Target, Incilarin A from *Haliotis* (possibly one domain of it): MKYIVLIEIYIVYLSRAQVFGDCLDEWTSYAGSCYALVDAPETWAGAAEICERFGGYLVEITSSDENDFVKRFVKARGNANVWTGGSDLLSAGHWRWLYSRDIITYFEWASGEPEMVSTDRCIQLWSEKAFSWDDTPCDDENAFVCETGTDGPDIVG
Starting binder, a nanobody numbered sequentially along the chain shown: QVQLVETGGGLVQPGGSLKLSCAASGSISSFWAMGWYRQAPGKQRELVATMTYTGRINSEDSVKGRFTISRDNAKNTVYLQMNSLKPEDTAVYYCNAARLSSSISEYWGQGTQVTVSS

A model of the two together, with the target as the first chain:
Amino acid sequence: MKYIVLIEIYIVYLSRAQVFGDCLDEWTSYAGSCYALVDAPETWAGAAEICERFGGYLVEITSSDENDFVKRFVKARGNANVWTGGSDLLSAGHWRWLYSRDIITYFEWASGEPEMVSTDRCIQLWSEKAFSWDDTPCDDENAFVCETGTDGPDIVG
Amino acid sequence: QVQLVETGGGLVQPGGSLKLSCAASGSISSFWAMGWYRQAPGKQRELVATMTYTGRINSEDSVKGRFTISRDNAKNTVYLQMNSLKPEDTAVYYCNAARLSSSISEYWGQGTQVTVSS
């Protein structure tokens, strides 16, 4: 009796830890990360600061699988243009992710993008081009996606 | 509606300690980010420390090692333990609670005065 109950409690505990990292309410889980779309227009820097306040960062799309998910995620939630965490602010024409500081190696530029770089540019998902990527002035105001990694199950309260 | 009530402010000598408390009431959920901002006379309101529901902390460099933020999610309460207080810490301290979904919802307390002088 006691051992059977302990085994069941242990199995339930392991199943929660193994199946999903916990995302906060209203955040969507995908492949070890949590995502939230904020449908409030912000500059790129403003959007980044908002994500940071909630323990996250502007979305960093590092694979075709993640890109497909993020496009479906934002398309299901509206047709506004959406900031990612990508920019060439440190060196024009050289694209980096803000949070990881990694050089961007996976891209899905819309046809004809990126434009000739002569000003600070940030990467948006362009709704009119099926949310393919576009460079645009970082002072434009867009909706945005925050991402955070799951640190395993955090049980509070 | 969310209401935030700060307590624990006051007058303290340099090197002293204070503990601020902020209790949230109303329609608040467990995933709110909560924390403290401060505003000295003639200055912009600035971050002191915030904590997400999962315990991630964002804090100003000048208070690291001296101020400790904690929260009790069962009571919807956030605390700021302030040690080794300096005259430059003198400000009105404001509690903030915010959540992120399709938009940002945030609320502010009325503020509590902290004065550090001999």
Structures and outcomes alike are computed, not measured: each replacement's effect is read from how a structure prediction model rates the modelled interface.

Q: The first design makes one replacement in the starting binder, Leu100→Arg, in the third binding loop (CDR3). The starting binder has no reliably modelled interface, so Leu100 has no contacts to describe. What does a long, positively charged side chain do here?

A: Predicted binding is weaker, so the starting binder remains the current lead. Arg100 has no dependable placement on the target either. With neither interface resolved, the contacts don't explain the result.

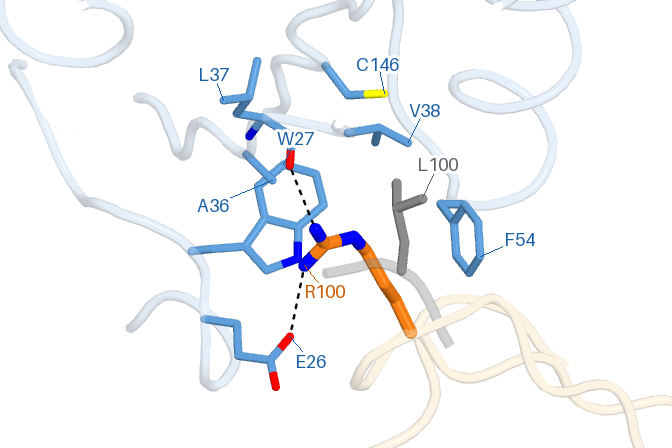
Leu100→Arg in close-up, with the old side chain gray, the new one orange and target residues, including Trp27, Val38 and Phe54, blue. These views use one predicted model apiece and draw its polar contacts as dashes; only those that persist from model to model count as bonds in the text.

Q: The next design replaces a residue in the first binding loop (CDR1) of the starting binder, Trp32→Met. The contacts of Trp32 are as uncertain as those of Leu100. Does a slimmer, more flexible hydrophobic residue help or hurt?

A: The replacement is computed to be favorable, and this design becomes the current lead. A trustworthy interface now appears, with Met32 resting against the target's Leu24, Trp27 and Phe54. A likely reason is that methionine stays hydrophobic while taking up less room than tryptophan's broad ring system.

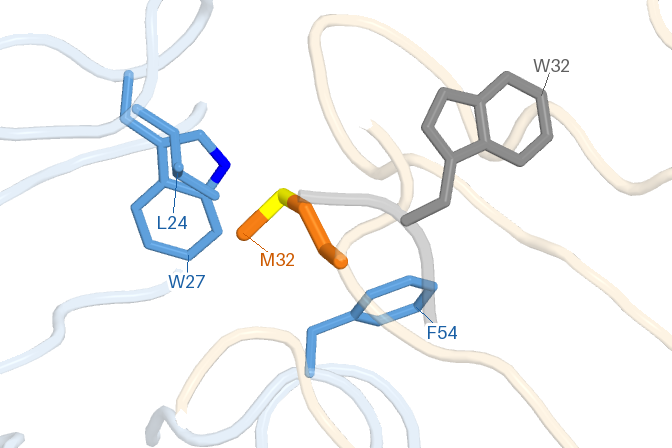
Trp32→Met beside the target's Leu24, Trp27 and Phe54, with the old binder laid onto the new pose.

Q: Two CDR3 residues change together: Arg99→Gly + Glu106→Asp. In the current lead, Arg99 only grazes the target's Glu26 and Phe54, while Glu106 forms a salt bridge with the target's Arg53. Can the loop do without one charged side chain and with a shorter version of the other?

A: The pair is predicted to be very damaging, and the lead stays as it was. Neither new residue has a reliable position on the target. Aspartate keeps the negative charge but is shorter, so it may reach Arg53 less well; the design can't separate that from the loss of Arg99.

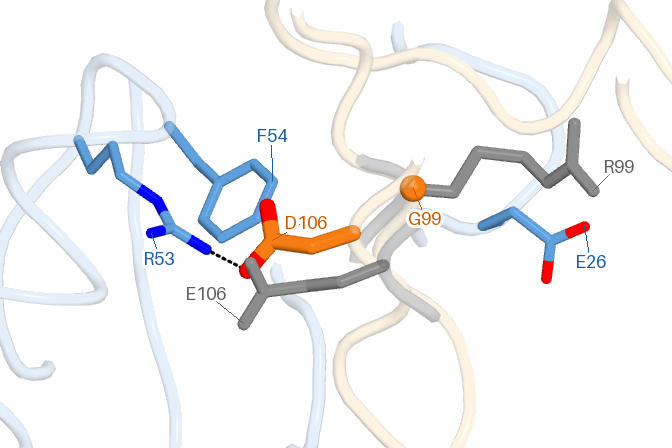
Glu106→Asp and Arg99→Gly, with the target's Glu26, Arg53 and Phe54.

Q: This design combines Thr52→Trp + Arg56→Leu in the second binding loop (CDR2) with Ser101→Trp in CDR3. Thr52 lightly meets the target's Arg53 and Gly55. The side chain of Arg56 hydrogen-bonds to the backbone of Gly55 and lies against that residue, and Ser101 hydrogen-bonds to Glu26. What follows when all three become hydrophobic?

A: It is expected to be a far weaker binder and is not carried forward. No dependable contacts remain for the three new residues. Leucine's side chain can't form hydrogen bonds, which may contribute, but the three effects are not separated.

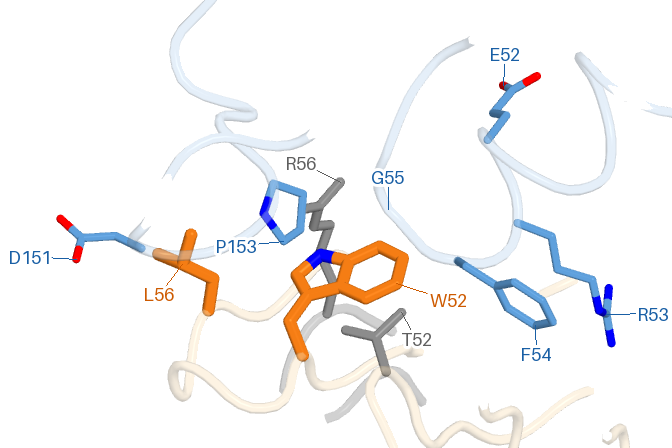
Thr52→Trp and Arg56→Leu, near target residues that include Arg53, Phe54 and Gly55.

Q: Now two small CDR3 residues become smaller still: Ala98→Gly + Ser101→Gly. Ala98 sits against the target's Phe54, and Ser101 hydrogen-bonds to Glu26. Is trimming them worth the lost contact?

A: Predicted binding is stronger, and the double replacement becomes the current lead. Gly98 keeps only a light touch on Phe54, and Gly101 lightly meets Glu26, Leu37 and Val38. These residues make less contact than before, so the listed contacts don't account for the gain.

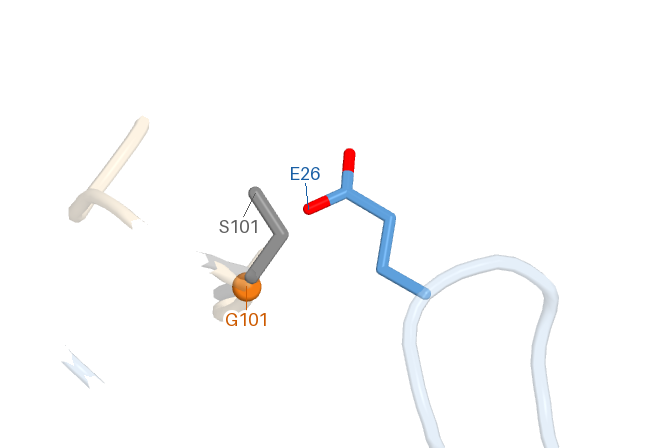
Ser101→Gly, with the target's Glu26.

Q: Two residues grow in the next design: Ala33→Val in CDR1 and Ser102→Phe in CDR3. Ala33 lies against the target's Phe54, while Ser102 pairs backbone to backbone with Asp39 through a hydrogen bond. Is there room for more bulk?

A: The combination is computed to be strongly unfavorable, so the lead is kept. Neither Val33 nor Phe102 has a reliable placement. Added size may be hard to fit in one or both places, though this design alone can't say which.

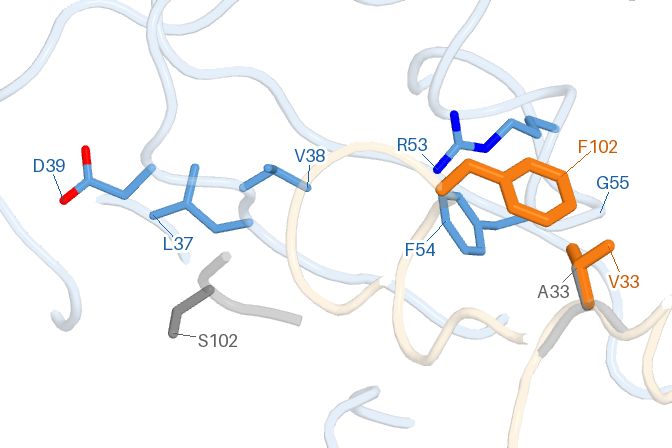
Ser102→Phe and Ala33→Val laid onto the earlier design's pose, near target residues that include Asp39 and Phe54.

Q: What if CDR3 receives Gly98→Phe + Arg99→Pro + Gly101→Phe? In the current lead, Gly98 skims Phe54, Arg99 forms a salt bridge with Glu26, and Gly101 makes slight contact with Glu26, Leu37 and Val38.

A: Predicted binding is much weaker, and the design is set aside. The new residues have no dependable contacts. Proline carries no charge and so can't replace the salt bridge, which is one plausible cost alongside the two bulky rings.

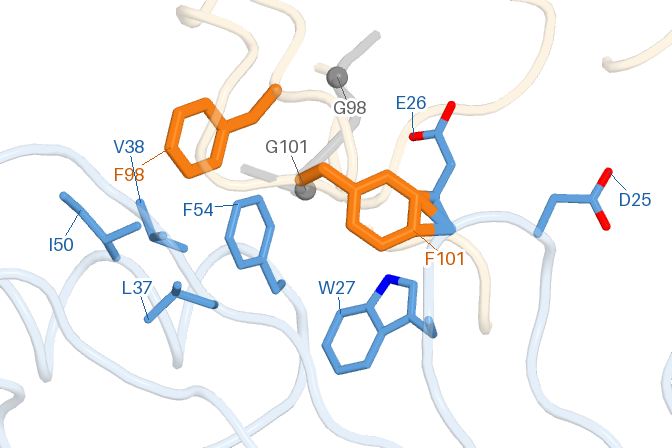
Gly101→Phe and Gly98→Phe, among target residues that include Glu26, Val38 and Phe54.

Q: Ser30→Tyr in CDR1 joins Gly55→Ile in CDR2. The binder's Ser30 just reaches the target's Leu24, and the binder's Gly55 has no lasting contact. Can larger side chains put these quiet positions to use?

A: They are predicted to be very damaging together, and the lead does not change. No reliable interface is modelled. Both residues are much larger than those they replace, so crowding is a possible cause, but there were few contacts to lose and the evidence is thin.

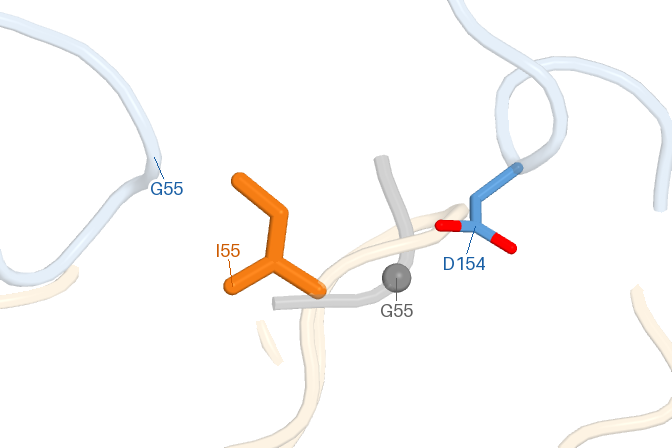
Gly55→Ile laid onto the earlier design's pose, with the target's Gly55 and Asp154.

Q: The same two positions now take smaller replacements, alongside one in CDR3: Ser30→Asp + Gly55→Ala + Arg99→Gln. Ser30 slightly touches the target's Leu24, the binder's Gly55 touches nothing consistently, and Arg99 holds its salt bridge with Glu26. How does this milder set fare?

A: It is expected to be a weaker binder, so the lead stays in place. Asp30 still meets Leu24 slightly, Ala55 remains without steady contact, and Gln99 shifts to a faint contact with Phe54. Thr52 gains packing against Phe54. Glutamine is uncharged, so losing the salt bridge may outweigh that gain.

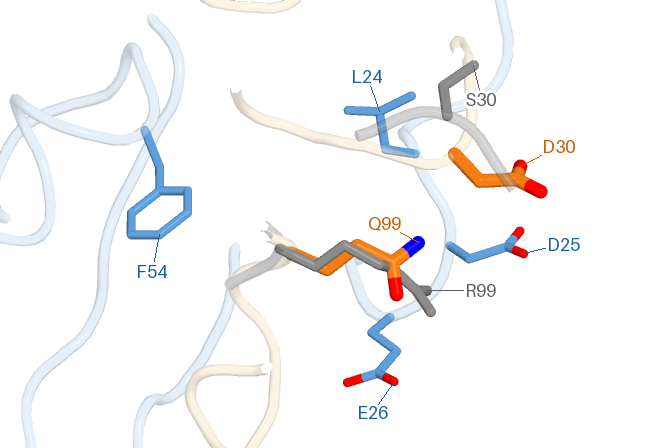
Arg99→Gln and Ser30→Asp, near the target's Leu24, Asp25, Glu26 and Phe54.

Q: Two arginines enter CDR3: Gly98→Arg + Ile104→Arg. Gly98 has slight contact with Phe54, and Ile104 sits against Ile50 and Phe54. Will this part of the target accept positive charge?

A: The pair is computed to be highly unfavorable and goes no further. Neither arginine settles into a reliable position. Placing charge where isoleucine met hydrophobic residues probably costs binding, although Gly98→Arg may share the blame.

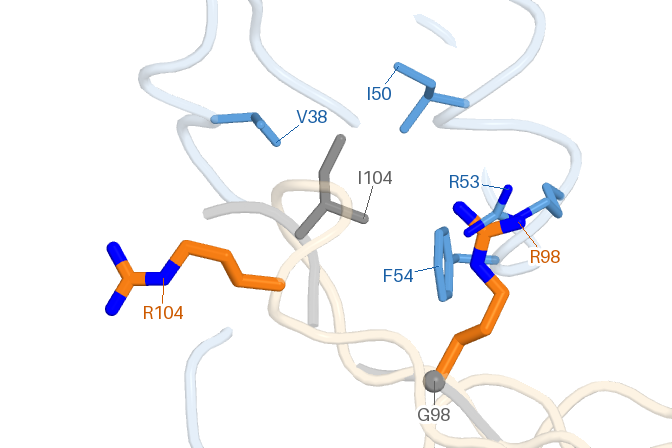
Ile104→Arg and Gly98→Arg laid onto the earlier design's pose, with the target's Val38, Ile50, Arg53 and Phe54.

Q: Ala33→Val is now made alone in the current lead. Ala33 rests on the target's Phe54, and valine is a modest enlargement that stays hydrophobic. Is the change harmless by itself?

A: No: predicted binding is much weaker, and Ala33 is retained. Val33 loses any dependable placement. Since nothing else changes, the effect belongs to this replacement in this setting. The extra bulk may not fit the surroundings the lead provides.

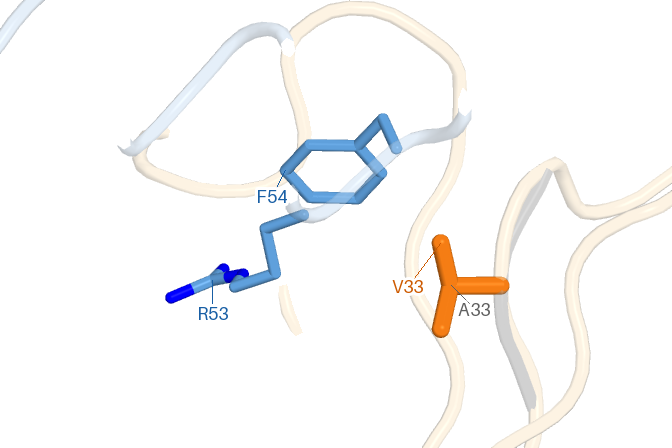
Ala33→Val laid onto the earlier design's pose, with the target's Arg53 and Phe54.

Q: Leu100→Glu is another single replacement in CDR3. Leu100 lies among the target's Trp27, Val38, Ile50, Phe54 and Cys146, and its backbone hydrogen-bonds to Trp27. What happens when this side chain becomes negatively charged?

A: The replacement is predicted to be severely damaging, and the lead is unchanged. Glu100 has no trustworthy contacts. A charged side chain is a poor match for such hydrophobic surroundings, which probably explains the loss.

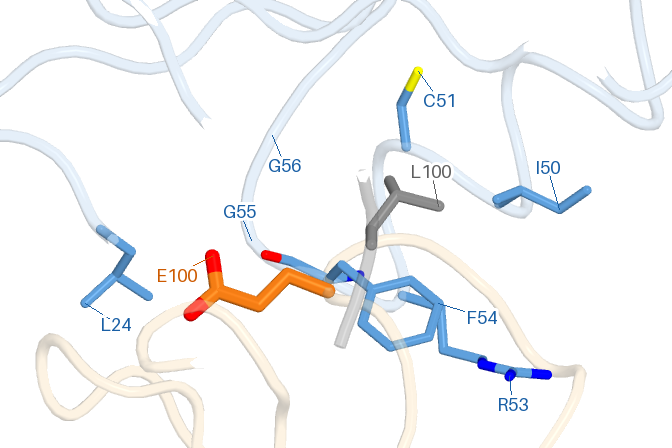
Leu100→Glu laid onto the earlier design's pose, near target residues that include Ile50 and Phe54.

Q: Met32→Trp restores the starting residue in CDR1, together with Arg56→Leu in CDR2. Met32 touches Leu24, Trp27 and Phe54; the side chain of Arg56 hydrogen-bonds to the backbone of the target's Gly55. Can the lead absorb both?

A: It is expected to be a much weaker binder, and Met32 and Arg56 both stay. The new residues have no reliable pose. Tryptophan's size and leucine's inability to hydrogen-bond through its side chain are both plausible causes, and the design does not divide them.

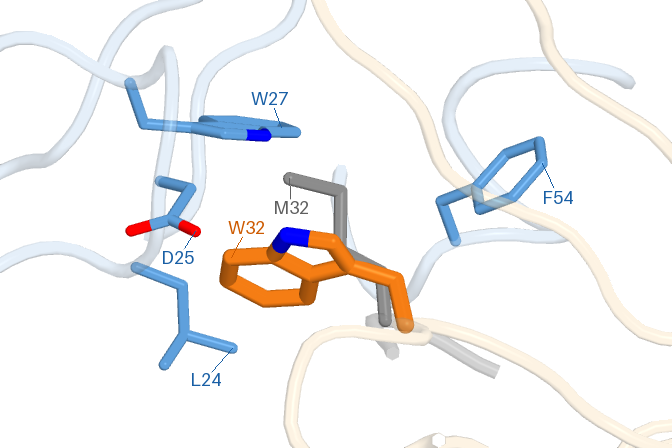
Met32→Trp, with the target's Leu24, Asp25, Trp27 and Phe54.

Q: One replacement falls in each binding loop: Ser29→Ile + Arg56→Tyr + Gly101→Ser. Ser29 hydrogen-bonds to the target's Asp25, Arg56 to the backbone of Gly55, and Gly101 brushes Glu26, Leu37 and Val38. What is the combined effect?

A: The trio is computed to be very unfavorable, so the lead holds. None of the new residues is placed with confidence. Isoleucine's side chain can't hydrogen-bond to Asp25, a likely cost, but the other two changes may matter as much.

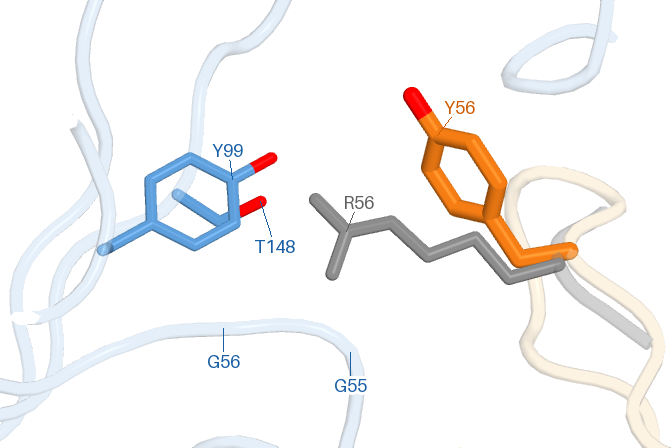
Arg56→Tyr laid onto the earlier design's pose, with the target's Gly55, Gly56, Tyr99 and Thr148.

Q: Two CDR2 residues change: Thr52→Val + Thr54→Asn. Thr52 sits against the target's Gly55, and Thr54 has no lasting contact. Does a hydrophobic residue at one position and a more polar one at the other improve this loop?

A: The pair is predicted to be advantageous and becomes the current lead. Val52 now meets Phe54 as well as Gly55, and Asn54 lightly touches Gly55. The backbone of Ser102 gains a hydrogen bond to Glu26, while Arg56 loses its bond to the backbone of Gly55. Valine's hydrophobic contact with Phe54 may help, but the share of each replacement is unknown.

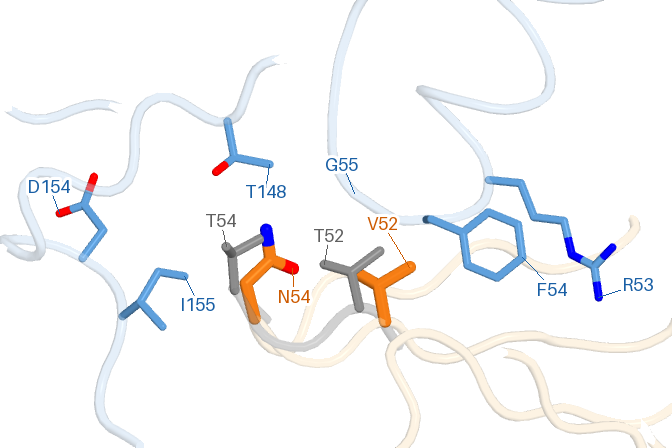
Thr52→Val and Thr54→Asn, near target residues that include Phe54 and Gly55.

Q: The next design brings Ala33→Val back, with Val52→Thr in CDR2 and Ser105→Lys in CDR3. Ala33 lies against Phe54, Val52 against Phe54 and Gly55, and Ser105 has no consistent contact. Does Val33 behave differently in this company?

A: Predicted binding is stronger, and all three replacements enter the current lead. Val33 and Thr52 keep the contacts of the residues they replace, and Lys105 still lacks a steady one. Ser29 gains a hydrogen bond to Asp25, and the side chains of Asn54 and Arg56 gain bonds to the backbones of Gly55 and Gly56. These added bonds may explain the gain, but not which replacement brings it.

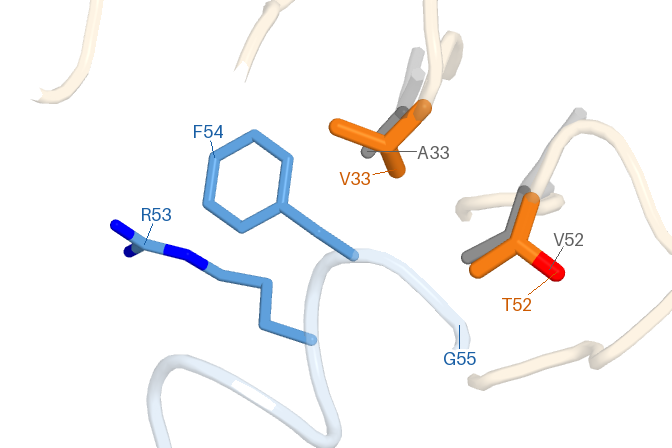
Val52→Thr and Ala33→Val, with the target's Arg53, Phe54 and Gly55.

Q: Ser29→Thr + Thr52→Gly + Arg56→Asn changes CDR1 once and CDR2 twice. Ser29 hydrogen-bonds to Asp25, Thr52 rests on Phe54 and Gly55, and the side chain of Arg56 hydrogen-bonds to the backbones of Glu52 and Gly56. Can smaller or similar residues do the same work?

A: The trio is expected to be a far weaker binder and is rejected. The binder shifts on the target: Thr29 and Gly52 lose steady contact, and Asn56 only skims Pro153, Asp154 and Ile155. Ile104 gains contact with Val38, but Asn54 loses its bond to Gly55. Asparagine is shorter than arginine, which may limit its reach, though the changes can't be judged separately.

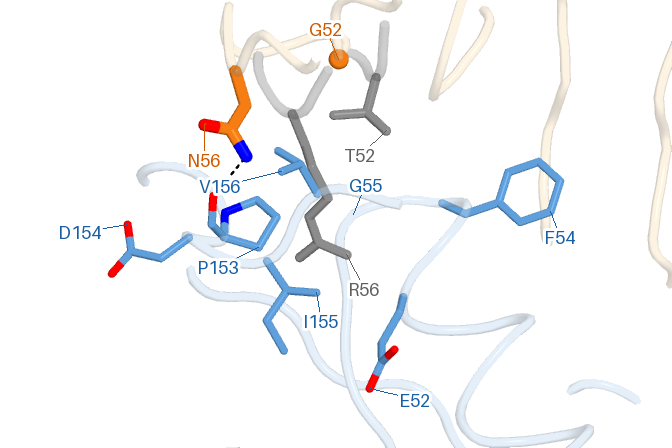
Arg56→Asn and Thr52→Gly, near target residues that include Glu52, Gly55 and Pro153.

The overall best is the design that added Val33, Thr52 and Lys105, and it is predicted to bind far more strongly than the starting binder: QVQLVETGGGLVQPGGSLKLSCAASGSISSFMVMGWYRQAPGKQRELVATMTYNGRINSEDSVKGRFTISRDNAKNTVYLQMNSLKPEDTAVYYCNAGRLGSSIKEYWGQGTQVTVSS

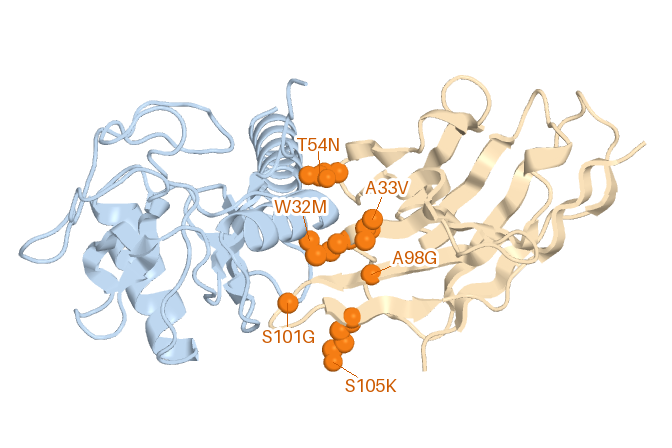
The whole final complex, with the target pale blue, the binder pale orange and the side chains that differ from the start shown as orange spheres.

What does this target want from a binder? The predictions favor a hydrophobic core. Leu100 is the clearest case: it sits among Trp27, Val38, Ile50, Phe54 and Cys146, and both charged replacements, each tried alone, are unfavorable. Ile104 meets Ile50 and Phe54, and arginine there appears only in a damaging pair. At position 32, methionine is favored over tryptophan in the starting binder.

Around that core, the predictions favor side chains that hydrogen-bond at the edge. Arg56 reaches the backbones of Glu52 and Gly56; leucine, tyrosine and asparagine all fail there, though always in company. Asn54 bonds to the backbone of Gly55 and lies against Gly152 and Pro153. Ser29 bonds to Asp25, while isoleucine and threonine there appear only in damaging sets. The backbone of Ser102 pairs with Asp39.

Size needs care. Glycine at 98 and 101 belongs to a favorable pair, whereas bulky residues there occur only in unfavorable combinations. Position 52 accepts threonine or valine, but tryptophan and glycine appear in failed sets. Val33 is damaging alone in one lead yet part of a gain in a later one, so its value depends on its surroundings. Changes to Arg99 or Glu106 have accompanied only losses, which makes keeping both the cautious choice. Above all, the predictions advise against placing charge in the hydrophobic core.